Designing a nanobody against a DUF4136 domain-containing protein from Colwelliaceae

Target sequence: MLENSMRSVIYLLLALSMSACVQVNTEIEKAESQLAISSVHDRELLLDQHSTFAFTPLQQNENGAVFPMVTAEIEMFLKRKGFQRVTAEQQPTFYIGYILEREGEPSDEQLSETFGLNPGLPDLPELEKGTMLVFVLDGESKQFVWRAAAQGFVLDDLDAEQKKLRLQQVVHSTLNQFNNK

Starting nanobody: DVQLVESGGGLVQPGGSLRLSCAASGRFFSLASYGWFRQAPGKAREFVVAIAHNDETVDAVSLEGRFTISRDNAKNTVYLQINSLRPEDTAVYYCASGGLGGLDDSEDPSAYKYWGQGTLVTVSS

Predicted complex (target, then binder):
Amino acid sequence: MLENSMRSVIYLLLALSMSACVQVNTEIEKAESQLAISSVHDRELLLDQHSTFAFTPLQQNENGAVFPMVTAEIEMFLKRKGFQRVTAEQQPTFYIGYILEREGEPSDEQLSETFGLNPGLPDLPELEKGTMLVFVLDGESKQFVWRAAAQGFVLDDLDAEQKKLRLQQVVHSTLNQFNNK
Amino acid sequence: DVQLVESGGGLVQPGGSLRLSCAASGRFFSLASYGWFRQAPGKAREFVVAIAHNDETVDAVSLEGRFTISRDNAKNTVYLQINSLRPEDTAVYYCASGGLGGLDDSEDPSAYKYWGQGTLVTVSS
């Protein structure tokens, strides 16, 4: 009887400890997977199933590299919406462009003051922020139609499949706000 | 954050021309708007001209088109071309960086978050 009571107390303490560890890991995983998005519609653009798009000049790093996975995901998303990719010489209905940055750039201040965007990802110790800026421009005037910032934490330990799935989530969650009609 | 550094100021004769440069830091140069302002001694800052990301411009009507703004995205540089210089153009010229909201409020200095230190233009008689 005493031995069973001590076993029950020990199992209860182990269960509480395991529950606390699981809750902490879940909160860390939830925090690391957070995606905060802010978007603004600057003006209306009438779009239909005949509308076309082209990419603006893509982000380049110091080596002139392009992020073809991001371009491919955006293109796939827009094609699912019925839009057709064309060249700039074919006078697209709209342009889309994006910029990827890390190291906390642009700063929250610059996002707010320059871009009018406030995604609101909290600062967490030891976690680096990454940002995807996405822009849609009118094909004729080149004025902003829509813009967005998606902030997430940089996760350097993901394998290639995990990176692709995270990228798909970021692109889809962000672009779902563009033409949600 | 954005840093702006003006250059190209100096002493010029009336009727001359001058080109000012504004070097901007940061990776988002091509997305922002920029303006030129000037301040004569003892006066408030005065709007001169602004440019948006799509190269649309607006200028102060009172300056009669003598001031032209341009940008070079490859060099992260904004330019101010000043033609037919007059003694009343003597001022410190400031470059400023604004947001993406178009040019509607471009004449208001409060629309600009980042400012350079200025470059002096003196037009002698």
């Amino acid at each position: 009887m005493l031995e069973n009571s001590m076993r029950s107390v020990i199992y209860l303490l182990l269960a509480l400890s395991m529950s606390a560890c699981v809750q902490v890991n879940t909160e860390i995983e939830k925090a690391e997977s957070q995606l905060a998005i802010s978007s603004v519609h600057d003006r209306e653009l009438l779009l239909d199933q005949h509308s076309t798009f082209a990419f603006t000049p893509l982000q380049q790093n110091e080596n002139g590299a392009v992020f073809p996975m991001v371009t491919a995901e955006i293109e796939m998303f827009l094609k699912r919406k019925g839009f057709q990719r064309v060249t700039a010489e074919q006078q697209p209905t709209f342009y889309i462009g994006y910029i990827l940055e890390r190291e906390g750039e642009p700063s929250d201040e610059q996002l707010s003051e320059t871009f009018g965007l406030n995604p609101g990802l909290p600062d967490l110790p030891e976690l680096e922020k990454g940002t995807m800026l996405v822009f849609v421009l009118d094909g004729e005037s080149k004025q902003f139609v829509w813009r967005a910032a998606a902030q997430g934490f940089v996760l350097d330990d993901l394998d290639a499949e995990q990176k692709k799935l995270r990228l798909q989530q970021v692109v889809h969650s962000t672009l779902n706000q563009f033409n949600n009609k | 954050d954005v840093q702006l550094v003006e250059s190209g100021g100096g002493l010029v004769q009336p009727g001359g021309s001058l080109r000012l440069s504004c070097a901007a830091s940061g990776r988002f140069f091509s997305l922002a708007s920029y303006g030129w302002f000037r301040q004569a001694p003892g006066k408030a800052r005065e709007f001169v001209v602004a440019i948006a990301h799509n190269d649309e411009t607006v200028d102060a009507v009172s300056l009669e088109g003598r001031f032209t703004i341009s940008r070079d995205n490859a060099k992260n540089t904004v330019y101010l071309q000043i033609n037919s210089l007059r003694p009343e153009d003597t001022a410190v010229y400031y470059c400023a960086s604004g947001g993406l909201g178009g040019l509607d409020d471009s004449e208001d200095p409060s629309a600009y978050k980042y400012w350079g230190q200025g470059t002096l233009v003196t037009v002698s008689s």

Residues are numbered sequentially along each chain, without an antibody numbering scheme. All structures and binding effects described here are predicted by a model, and none is measured in a laboratory.

The target site combines hydrophobic side chains (Ile99, Phe115, Leu133, Phe135 and Phe144) with polar ones, including those of the loop from Ser141 to Gln143. In the starting binder, CDR1 rests Phe28 and Leu31 on the hydrophobic surface, while its Arg27 forms a salt bridge with target Glu101. CDR2 hydrogen-bonds to the loop. CDR3 places Leu100 against target Thr114, Phe115, Phe144 and Arg147, and pairs Lys113 with target Glu109. Each candidate is made from the best design so far and compared with it.

Candidate 1. N54L replaces the binder's CDR2 asparagine, which hydrogen-bonds to the backbone of target Ser141 and rests against Lys142. It ranks worse and is dropped. Leucine touches target Leu137 and Lys142, but its side chain cannot hydrogen-bond. The pose shifts, and binder Leu100 loses its backbone bond to target Thr114, suggesting that the asparagine helps position the nanobody.

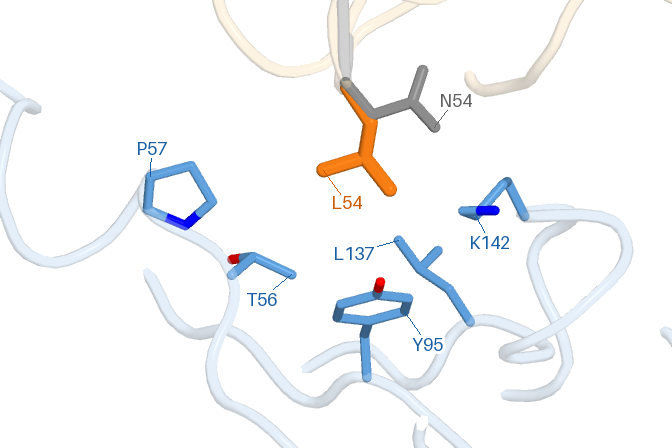
N54L near target Leu137 and Lys142, with the old binder overlaid on the new pose (old side chain gray, new one orange, target residues blue). The close-ups each come from a single predicted structure, whose polar contacts are dashed; the description keeps to bonds found in a majority of the models.

Candidate 2. E56Y removes a CDR2 glutamate that hydrogen-bonds to target Gln143. The ranking is about level, and the starting design stays. Tyrosine only grazes target Ser141, so the lost bond probably contributes little.

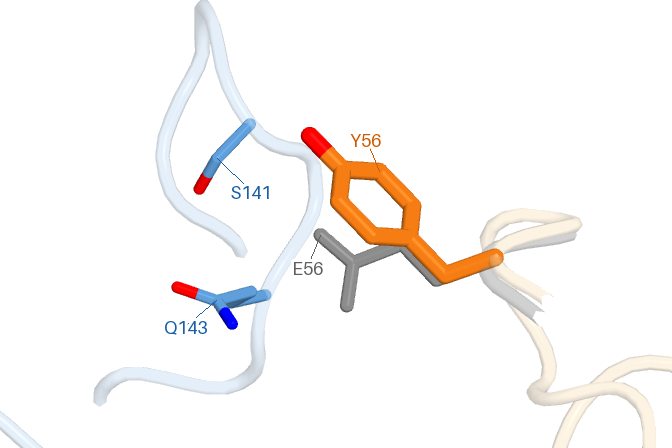
E56Y with target Ser141 and Gln143.

Candidate 3. G99L adds a side chain to a CDR3 glycine that brushes target Glu113 and Thr114. This ranks worse and is not kept. Leucine does settle against Thr114, but the loop may need glycine's backbone freedom more than the added contact.

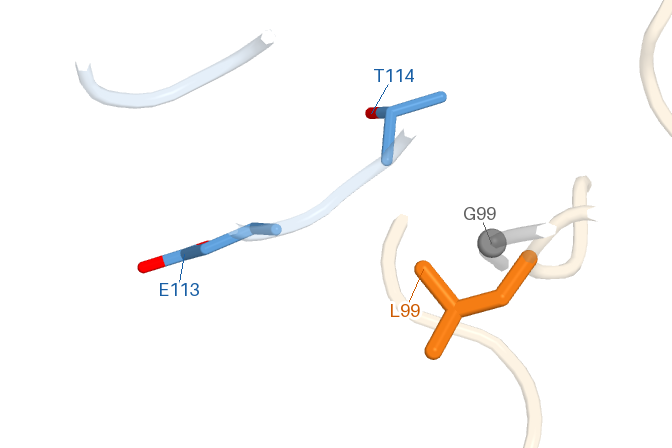
G99L with target Glu113 and Thr114.

Candidate 4. G98S changes the neighboring binder glycine, which lies lightly against target Thr114. The result ranks worse, leaving the starting design in place. Serine finds no lasting partner, the pose moves, and binder Asn54 loses its bond to target Ser141. Even a small side chain may alter the shape of CDR3 here.

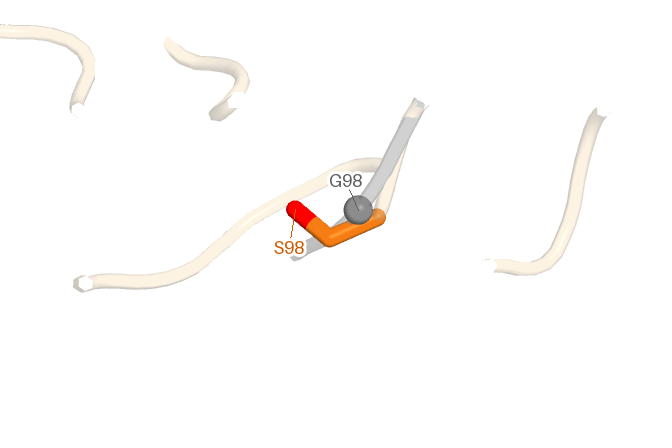
G98S with the old binder overlaid on the new pose and no target residue near enough to draw.

Candidate 5. G102N alters another CDR3 glycine, one without consistent target contact. It ranks better and becomes the best design so far. The asparagine has no consistent contact either, so the interface does not explain the gain.

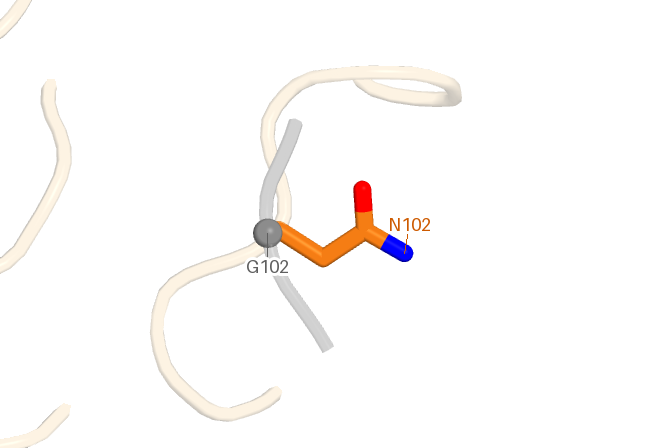
G102N, with no target residue in drawing range.

Candidate 6. N54Q/G99L/L100Y changes the binder's link to target Ser141, its glycine beside target Thr114, and its leucine against target Phe115, Phe135, Phe144 and Arg147. The combination ranks far worse and is discarded. The model cannot place the binder reliably. G99L was already unfavorable alone, and tyrosine may crowd the leucine's niche, but their shares cannot be separated from that of N54Q.

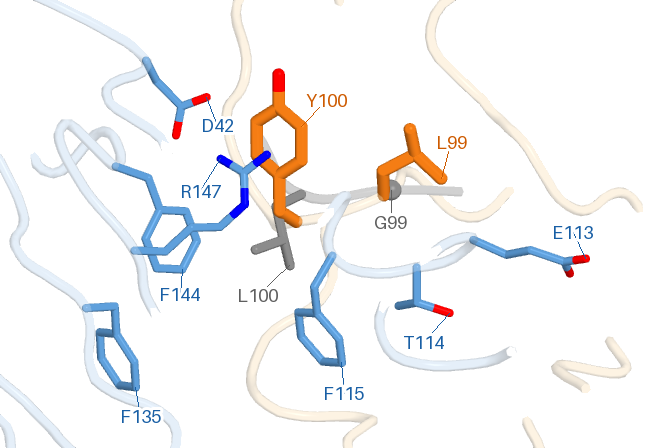
L100Y and G99L near target Thr114, Phe115, Phe135, Phe144 and Arg147.

Candidate 7. H53Y replaces a CDR2 histidine that hydrogen-bonds to the backbone of target Lys142 and leans on Phe144. It ranks far worse, so histidine stays. No dependable binding arrangement emerges. Tyrosine is also aromatic, but it is longer and lacks ring nitrogens, so it probably cannot supply both the fit and the bond.

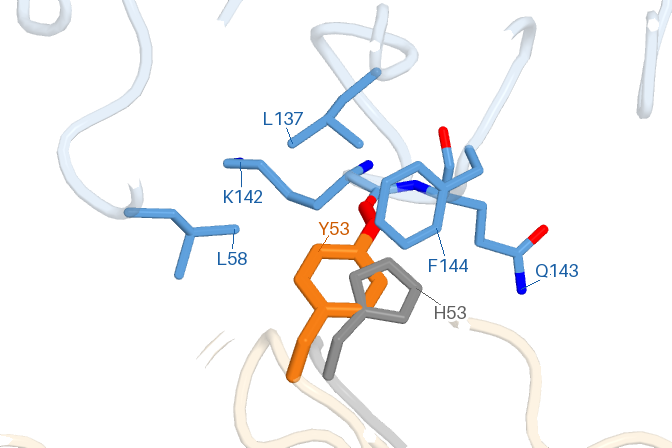
H53Y near target Lys142, Gln143 and Phe144.

Candidate 8. H53K/L100M/G101W changes that histidine, the binder leucine among the target's phenylalanines, and a binder glycine that skims target Phe144. Together they rank far worse and are set aside. The binder's position becomes uncertain. All the original residues touch Phe144, so the fit around it may be disrupted, though no single mutation can be blamed.

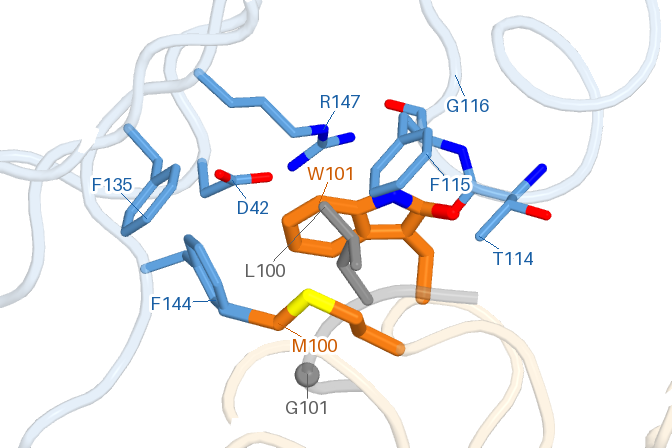
L100M and G101W near target Phe115, Phe135, Phe144 and Arg147.

Candidate 9. N54R/L100Y/Y114E alters the binder's Ser141-binding asparagine, its Leu100 beside target Phe115 and Phe144, and a CDR3 tyrosine in faint contact with target Gln110 and Thr114. This candidate ranks far worse and is dropped. Its placement is too uncertain to read contacts from. Sharing L100Y with candidate 6 makes that mutation a suspect, but both candidates also replace Asn54.

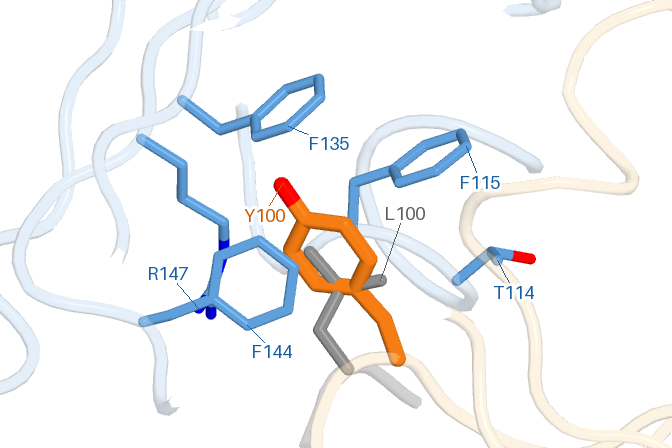
L100Y with target Thr114, Phe115, Phe135, Phe144 and Arg147.

Candidate 10. In F28Y/A52L/K113H, the binder's original Phe28 lies against target Ile99, Glu101, Pro106, Gln110, Phe115 and Leu133. Its Ala52 has no regular partner, and its Lys113 now rests on target Glu113. The set ranks better and is carried forward alongside G102N. Tyr28 keeps the hydrophobic contacts with Ile99, Phe115 and Leu133 and adds a hydrogen bond to Glu101, a good match for a hydrophobic patch with an acidic edge. His113 meets target Thr114, while Leu52 makes no lasting contact. Binder Asn102 now touches target Gln143 and bonds to the Phe144 backbone, and binder Leu100 trades its backbone bond with target Thr114 for one with Arg147. The credit belongs to the mutations as a group.

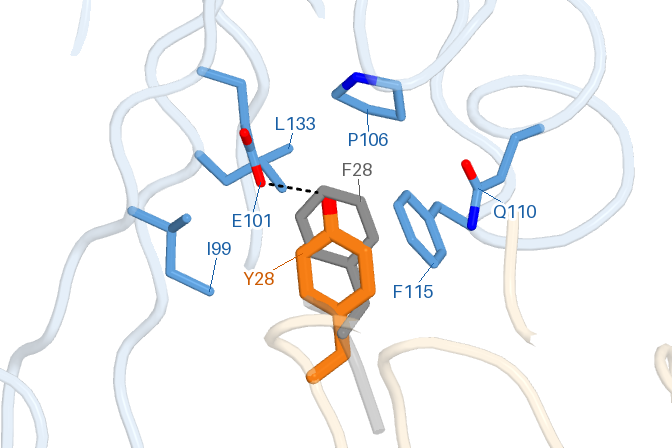
F28Y with target Ile99, Glu101, Pro106, Gln110, Phe115 and Leu133.

Candidate 11. N102Y replaces the binder asparagine that now touches target Gln143 and Phe144 and bonds to the latter's backbone. It ranks far worse and is not kept. The model finds no convincing pose, plausibly because the large ring cannot fit where the short amide does.

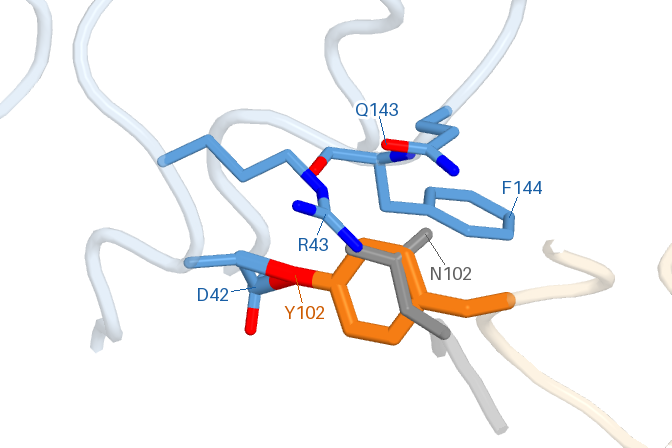
N102Y with target Asp42, Arg43, Gln143 and Phe144.

Candidate 12. N102L swaps the same asparagine, beside target Gln143 and Phe144, for a nonpolar residue nearer its size. This too ranks far worse, and asparagine remains. The pose is again unreliable. Bulk alone seems an incomplete explanation, since leucine also removes the ability to hydrogen-bond in a polar setting.

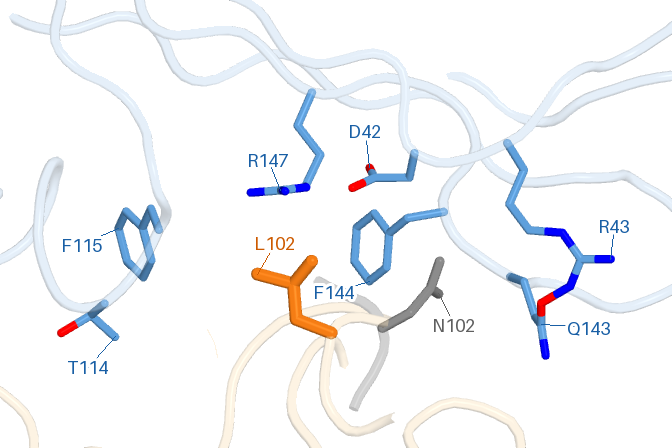
N102L overlaid on the earlier design's pose, near target Asp42, Arg43, Gln143 and Phe144.

Candidate 13. L100T shortens the binder leucine that contacts target Phe115 and Phe144 and bonds through its backbone to Arg147. The mutation ranks worse and is discarded. Threonine keeps those contacts and regains the backbone bond to target Thr114, while binder Asp104 forms a salt bridge with target Arg43. However, binder Leu31, His113 and Tyr114 lose contacts. A smaller, more polar side chain probably fills the hydrophobic space less well.

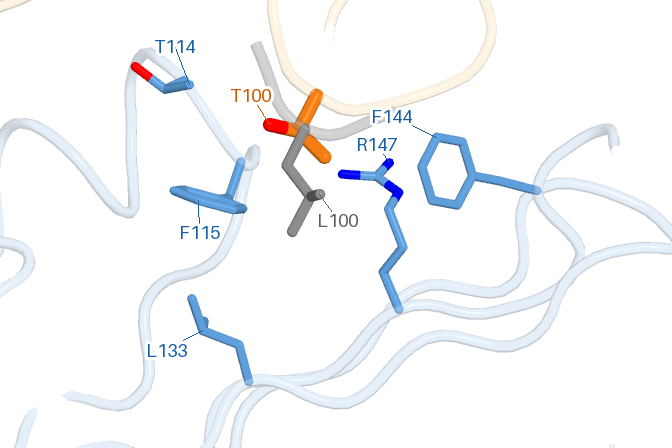
L100T with target Thr114, Phe115, Leu133, Phe144 and Arg147.

Candidate 14. N102R puts a long, positive side chain in place of the binder asparagine bonded to the target's Phe144 backbone. It ranks far worse, and candidate 10 remains the best design so far. Arginine loses the asparagine's contacts and sits near target Arg43, where like charges presumably repel. Binder Leu100 also loses its bond to target Arg147.

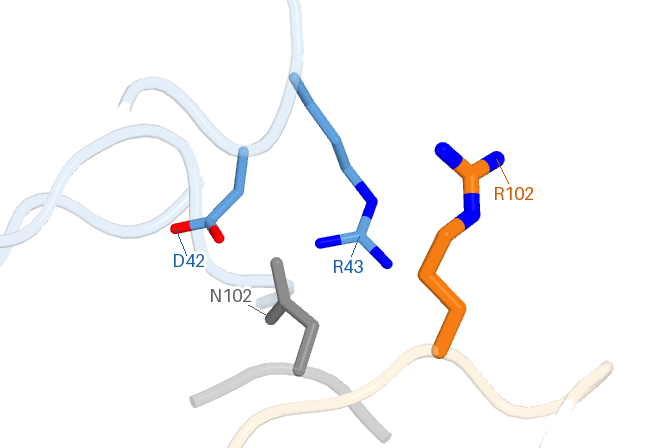
N102R with target Asp42 and Arg43, the old binder overlaid on the new pose.

Candidate 15. A32T enlarges a CDR1 alanine that has no persistent target contact. The design ranks better, and the mutation is kept. Threonine makes no persistent contact either, but binder Asp104 gains the salt bridge to target Arg43. An indirect effect on loop positioning is possible, though candidate 13 shows that this bridge does not guarantee improvement.

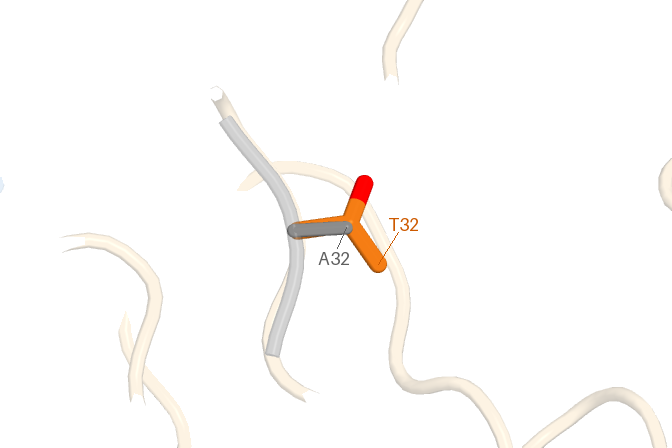
A32T, with no target residue close enough to show.

Candidate 16. L31M/G99Y/L100K changes the binder's CDR1 leucine against target Leu58, Phe135 and Phe144, its glycine skirting target Thr114 and Phe115, and its CDR3 leucine against target Phe115, Phe144 and Arg147. The trio ranks far worse and is dropped. Met31 still reaches hydrophobic residues, Tyr99 hardly meets the target, Lys100 has no stable contact, and the Asp104 salt bridge disappears. Lysine seems poorly suited to phenylalanines flanked by an arginine, but its effect is not isolated.

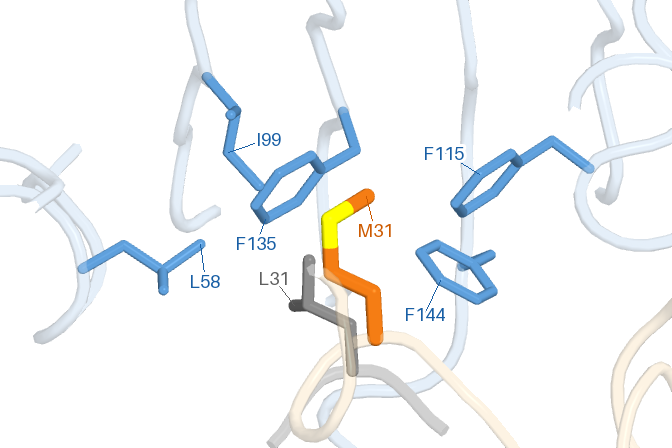
L31M with target Leu58, Ile99, Phe115, Phe135 and Phe144.

The best design overall is candidate 15, carrying F28Y/A32T/A52L/G102N/K113H. It ranks far better than the start, and its interface is predicted with confidence.

Final sequence: DVQLVESGGGLVQPGGSLRLSCAASGRYFSLTSYGWFRQAPGKAREFVVAILHNDETVDAVSLEGRFTISRDNAKNTVYLQINSLRPEDTAVYYCASGGLGNLDDSEDPSAYHYWGQGTLVTVSS

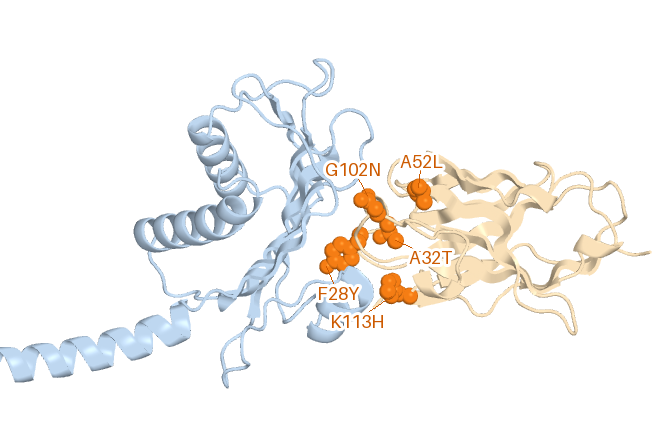
The whole final complex, with the target pale blue, the binder pale orange and side chains that differ from the start as orange spheres.

The predictions favor a binder that covers the target's hydrophobic surface and hydrogen-bonds along its edges. Binder position 28 suits an aromatic ring against target Ile99, Phe115 and Leu133, with tyrosine also reaching target Glu101, the partner of binder Arg27. Leucines at binder positions 31 and 100 cover the target's phenylalanines. Compact polar residues, His53, Asn54 and Asn102, bond to the target backbone at Lys142, Ser141 and Phe144, respectively. Binder Asp104 offers a negative charge to target Arg43, and binder His113 and Tyr114 rest on target Thr114. Threonine is preferred to alanine at binder position 32, for reasons that remain unclear.

The predictions disfavor tyrosine at binder position 53, leucine at 54, threonine at 100, and bulky, hydrophobic or positive side chains at 102. They also favor keeping Gly98 and Gly99, where the side chains tried alone both lower the ranking.